A glutamate in a helix, with a histidine, a proline and several tyrosines for neighbours, is the most distinctive residue of this site on HgiCI, a type II restriction enzyme from Herpetosiphon aurantiacus. The binder is a 130-residue nanobody. All structures and binding outcomes described here are computed predictions, not measurements.

Target sequence: MNYQRSFEDLEFNAIKWWPQELSATVAEASVLPILISSQDLFISILKLSGTHPEQIFDVINAAQISANLFLKHLVVLADYGGEMIKRLGKEFQEIFPRMDSTLEYYMNYTFKGEQYTYIFKKLPIKGLDNSKLAIDGKAIIEIKPLSDLYRDMIMILLYGSTTEQFNLAGLEKCEIGTILGKNEIIYTYITQKYLYVSRITNGANTNSLGQIAQTYVCDILSKYLPNDYSVTRNGKILLSDLNSQDSTKTSFDILVEFADKKVGIEVSFQVTTNSTIERKAGQARDRQNRMHAHYYWIAYVIDGAGNFERSGAVRAICRYSDCTVAYSESEIAVLAAFIQEKFNA

Starting nanobody: QVQLVESGGALVQPGGSLRLSCAASGFTFSSYWMRWYRQAPGKEREWVAAISSTGQTTTYEDSVKGRFTISRDDARNTVYLQMNSLKPEDTAVYYCAAERWTFNVTVDSGTAEITYYDHWGQGTQVTVSS

That glutamate, target E54, starts out hydrogen-bonded to T57 in the binder's CDR2 loop, while binder Q56 and T58 pair backbone to backbone with a target strand at I119 and T117. W33 of CDR1 rests against target H52 and P53, and CDR3 reaches from target T51 and H52 across a helical surface. Each variant is built on and compared with the baseline, meaning the best design so far.

The first variant combines T to S at position 54, T to R at position 58 and A to S at position 112. Computed binding goes up slightly. Binder T54 only grazes target E54 and R151, whereas the serine forms a hydrogen bond with E54. R58 keeps the backbone bond to target T117 and adds packing against I119, and position 112 touches target L48 either way. Either new contact could help, but their effects are not separated here. All three replacements enter the baseline.

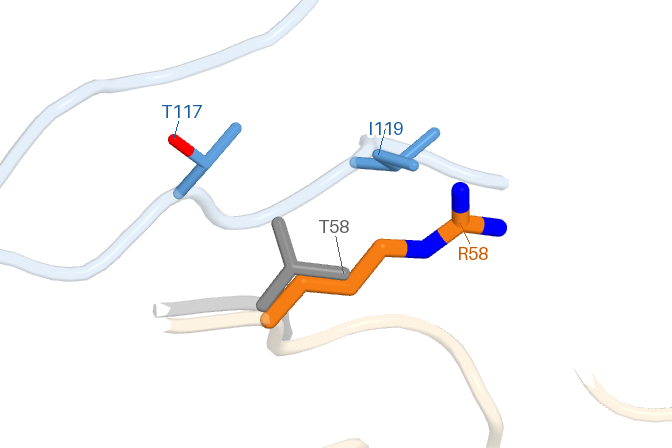
T to R at position 58, with the old side chain in gray, the new one in orange and target T117 and I119 in blue. Each close-up shows one of several predicted models, with close polar atoms joined by dashes; the text follows the consensus of the predictions, so the two can differ.

With W to F at position 33 and S to T at position 54, computed binding goes down sharply. In the baseline, W33 lies against target H52 and P53, and S54 bonds to target E54. The variant cannot be placed reliably, so its contacts are unknown. Since the starting design carries T54 and ranks only slightly lower, the smaller ring at 33 is the likelier cause, though it is not tested alone.

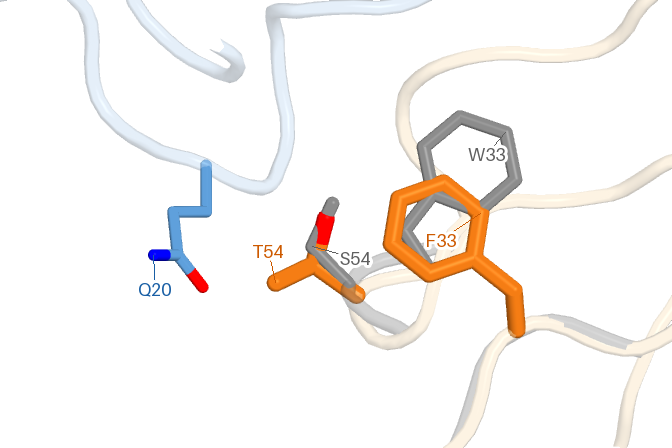
W to F at position 33 and S to T at position 54, with the old binder overlaid on the new pose and target Q20 drawn.

Another variant makes three replacements: S to T at position 54, W to M at position 101 and S to A at position 112. The result is a large fall in computed binding, with no dependable pose. Positions 54 and 112, which touch target E54 and L48, merely return to their starting residues. Suspicion therefore falls on position 101, where a flexible methionine may be a poor substitute for the broad ring against target T51 and H52.

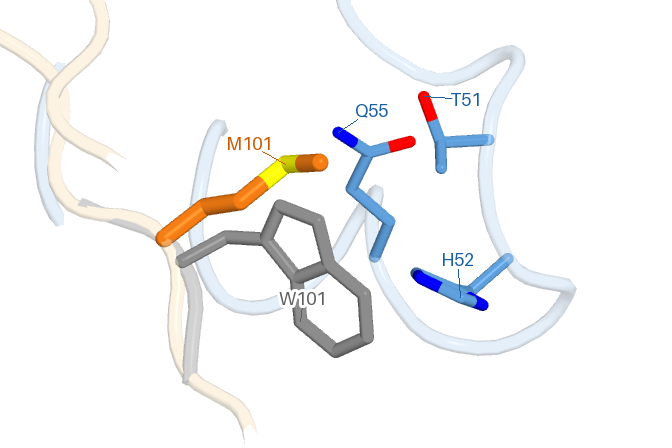
W to M at position 101, beside target T51, H52 and Q55.

Pairing S to T at position 54 with F to L at position 103 sends computed binding far down. In the starting complex, F103 lies on the target helix bearing Q55, D58 and V59. Leucine is also hydrophobic, but it is smaller and may cover that surface less well. This remains an inference, because the new pose is uncertain and the serine that bonds to target E54 changes too.

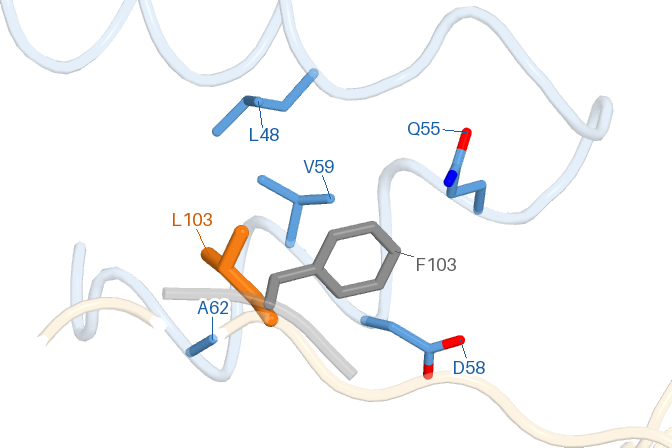
F to L at position 103, among target L48, Q55, D58, V59 and A62.

On its own, T to N at position 57 lowers computed binding greatly. Baseline T57 bonds to target E54 through both backbone and side chain, bonds to Y109 and packs against Y116. No trustworthy pose emerges for the variant. Asparagine can form hydrogen bonds, but its polar atoms sit farther from the backbone than a threonine hydroxyl, probably too far for this network.

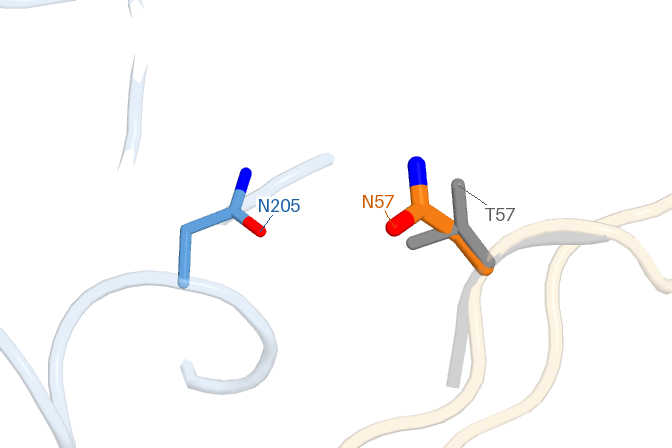
T to N at position 57, with the old binder overlaid on the new pose and target N205 drawn.

Next come N to K at position 104 and V to L at position 105, both in CDR3. Computed binding goes up by a wide margin. Position 104 hardly reaches target L48 before or after, and L105 meets target L48 and A63 just as the valine does. Nearby, binder F103 gains contact with L48. The longer leucine may fill this hydrophobic patch more snugly, but the contacts do not explain so large a gain, and the lysine may contribute. Both replacements join the baseline.

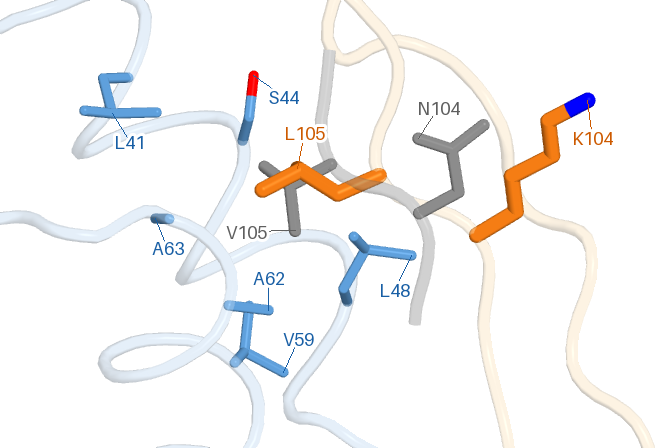
N to K at position 104 and V to L at position 105, with target residues including S44, L48 and A63.

When the replacement is T to A at position 57, computed binding drops steeply. Alanine lacks the hydroxyl that bonds to target E54 and Y109, and the variant has no reliable placement. Read alongside the asparagine result, this suggests that neither small size nor polarity is enough alone.

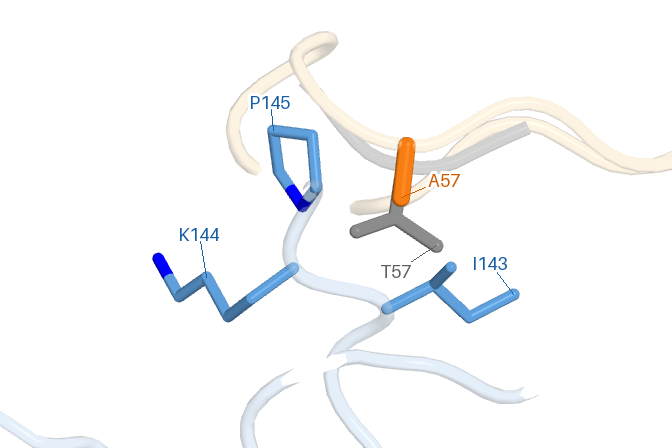
T to A at position 57, with the old binder overlaid on the new pose and target I143, K144 and P145 drawn.

S to N at position 54 takes computed binding a long way down. The baseline serine offers a compact hydrogen-bond donor to the carboxylate of target E54. A bulkier amide may not fit there, although the new pose is too doubtful to show it.

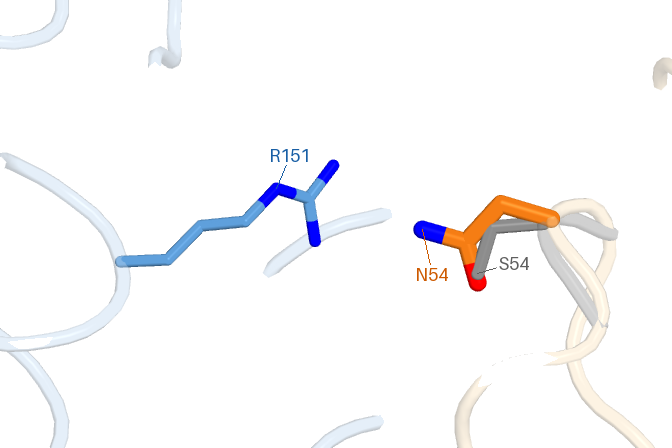
S to N at position 54, with the old binder overlaid on the new pose and target R151 drawn.

After R to Q at position 58, computed binding goes down. The backbone bond to target T117 survives, but the packing against I119 is lost. New contacts elsewhere, from binder Q56, V107 and S112 to target R151, L41 and L48 respectively, do not make up the difference. Of the three residues seen at 58, only arginine packs against I119, so its long side chain appears useful.

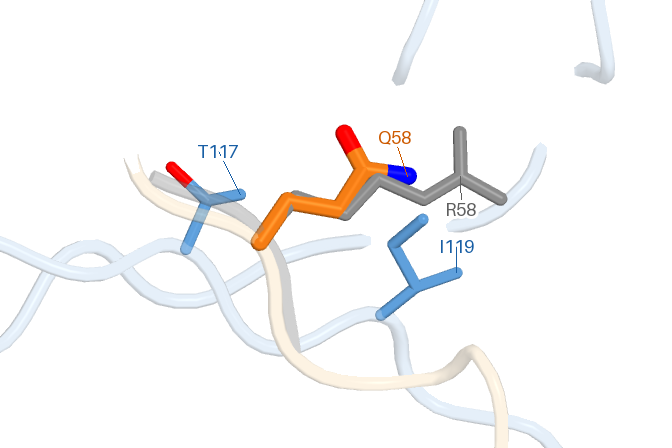
R to Q at position 58, beside target T117 and I119.

The variant with S to N at position 52 shows a large drop in computed binding. Binder S52 is another hydrogen-bond partner of target E54, and the asparagine version yields no convincing pose. As at positions 54 and 57, the space around the glutamate seems to suit a short hydroxyl side chain better than an amide.

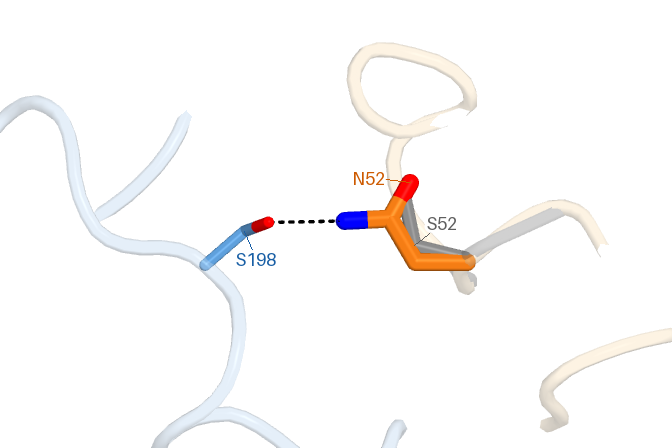
S to N at position 52, with the old binder overlaid on the new pose and target S198 drawn.

With T to S at position 57, computed binding goes up. Serine retains the hydrogen bonds to target E54 and Y109, while giving up a methyl group and the packing against Y116. Binder V107 and S112 gain contact with target L41 and L48, but they do so in the glutamine variant at 58 as well, so that alone is no explanation. Perhaps the hydroxyl settles more easily without the methyl. S57 is carried into the baseline.

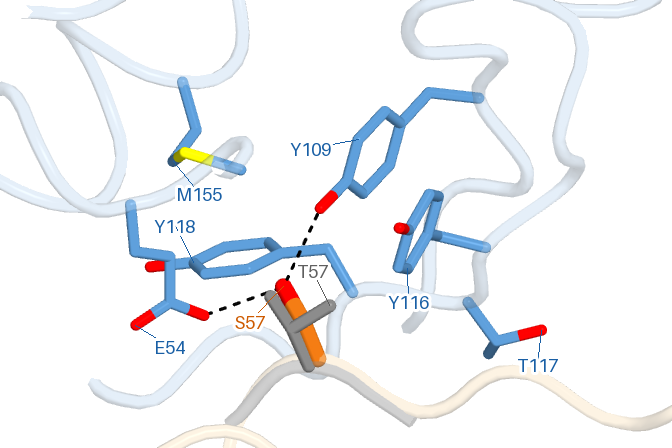
T to S at position 57, with target residues including E54, Y109 and Y116.

T to A at position 59 leaves computed binding about level. The hydrogen bond to the backbone of target Q115 disappears, while alanine still touches Y116. Elsewhere, binder S52 and I114 gain packing against target E54 and T51, and V107 loses contact with target D40. Unlike the hydroxyl at 57, this one looks dispensable. The baseline keeps T59.

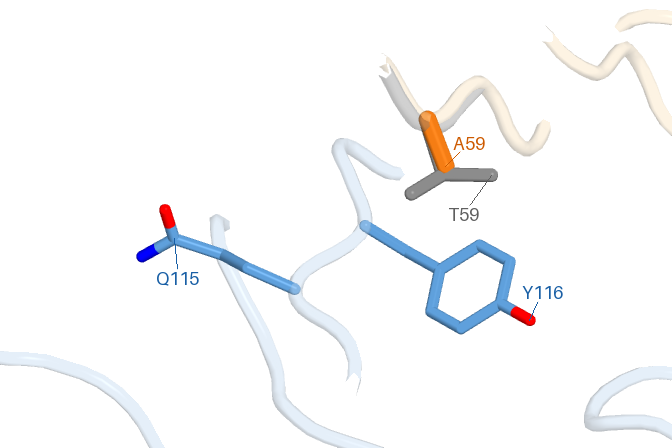
T to A at position 59, beside target Q115 and Y116.

S to N at position 54 is now made in the baseline containing S57, and computed binding again falls heavily. The serine's bond to target E54 gives way to an unreliable pose. A smaller neighbour at 57 evidently does not make asparagine acceptable.

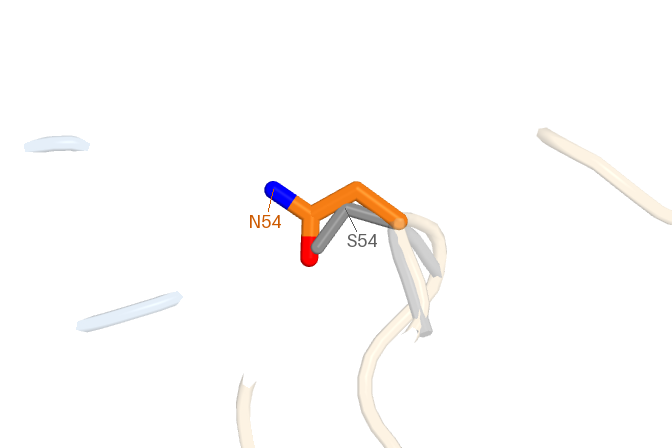
S to N at position 54, with the old binder overlaid on the new pose.

Together, S to H at position 52, W to Y at position 101 and E to Y at position 113 bring computed binding far down. In the baseline, S52 bonds to target E54, W101 covers target T51 and H52, and E113 only skims target L48. Histidine may crowd the glutamate and tyrosine may cover less than tryptophan, but with three changes and no credible pose, the cause stays open.

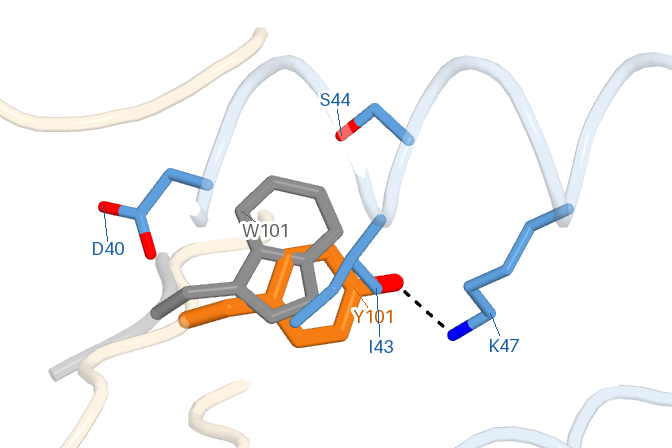
W to Y at position 101, with the old binder overlaid on the new pose and target D40, I43, S44 and K47 drawn.

The best design overall differs from the start by carrying S54, S57, R58, K104, L105 and S112. Its computed binding is far above that of the starting nanobody, and its interface is predicted with confidence.

Final nanobody: QVQLVESGGALVQPGGSLRLSCAASGFTFSSYWMRWYRQAPGKEREWVAAISSSGQSRTYEDSVKGRFTISRDDARNTVYLQMNSLKPEDTAVYYCAAERWTFKLTVDSGTSEITYYDHWGQGTQVTVSS

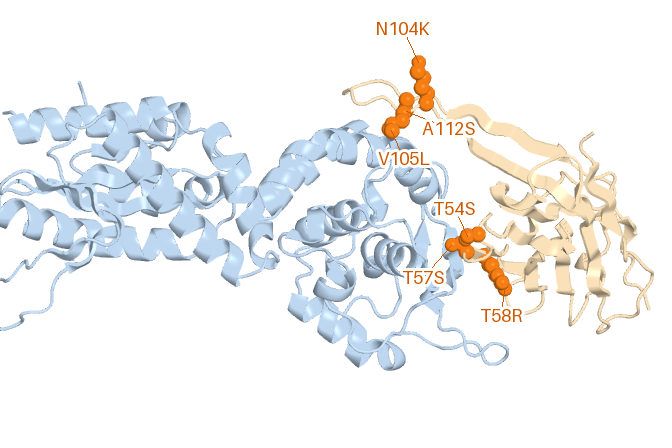
The whole final complex, with the target in pale blue, the binder in pale orange and the side chains that differ from the start as orange spheres.

Against this target, the predictions favor short hydroxyl side chains around E54, with serine at binder positions 52, 54 and 57. They disfavor asparagine at any of the three, and alanine at 57. Beside this cluster, binder Q56 and R58 pair with the target strand, with arginine preferred to glutamine at 58, while position 59 accepts threonine or alanine.

The rest of the modelled interface relies mainly on packing. Binder W33 and W101 cover the target loop around H52, and F103, L105 and V107 spread over the helical surface that includes L41, L48, V59 and A63. Leucine at 105 is favored in company with lysine at 104. Replacing the aromatics at 33, 101 and 103 with smaller residues is best avoided, although each such replacement is seen only alongside other changes.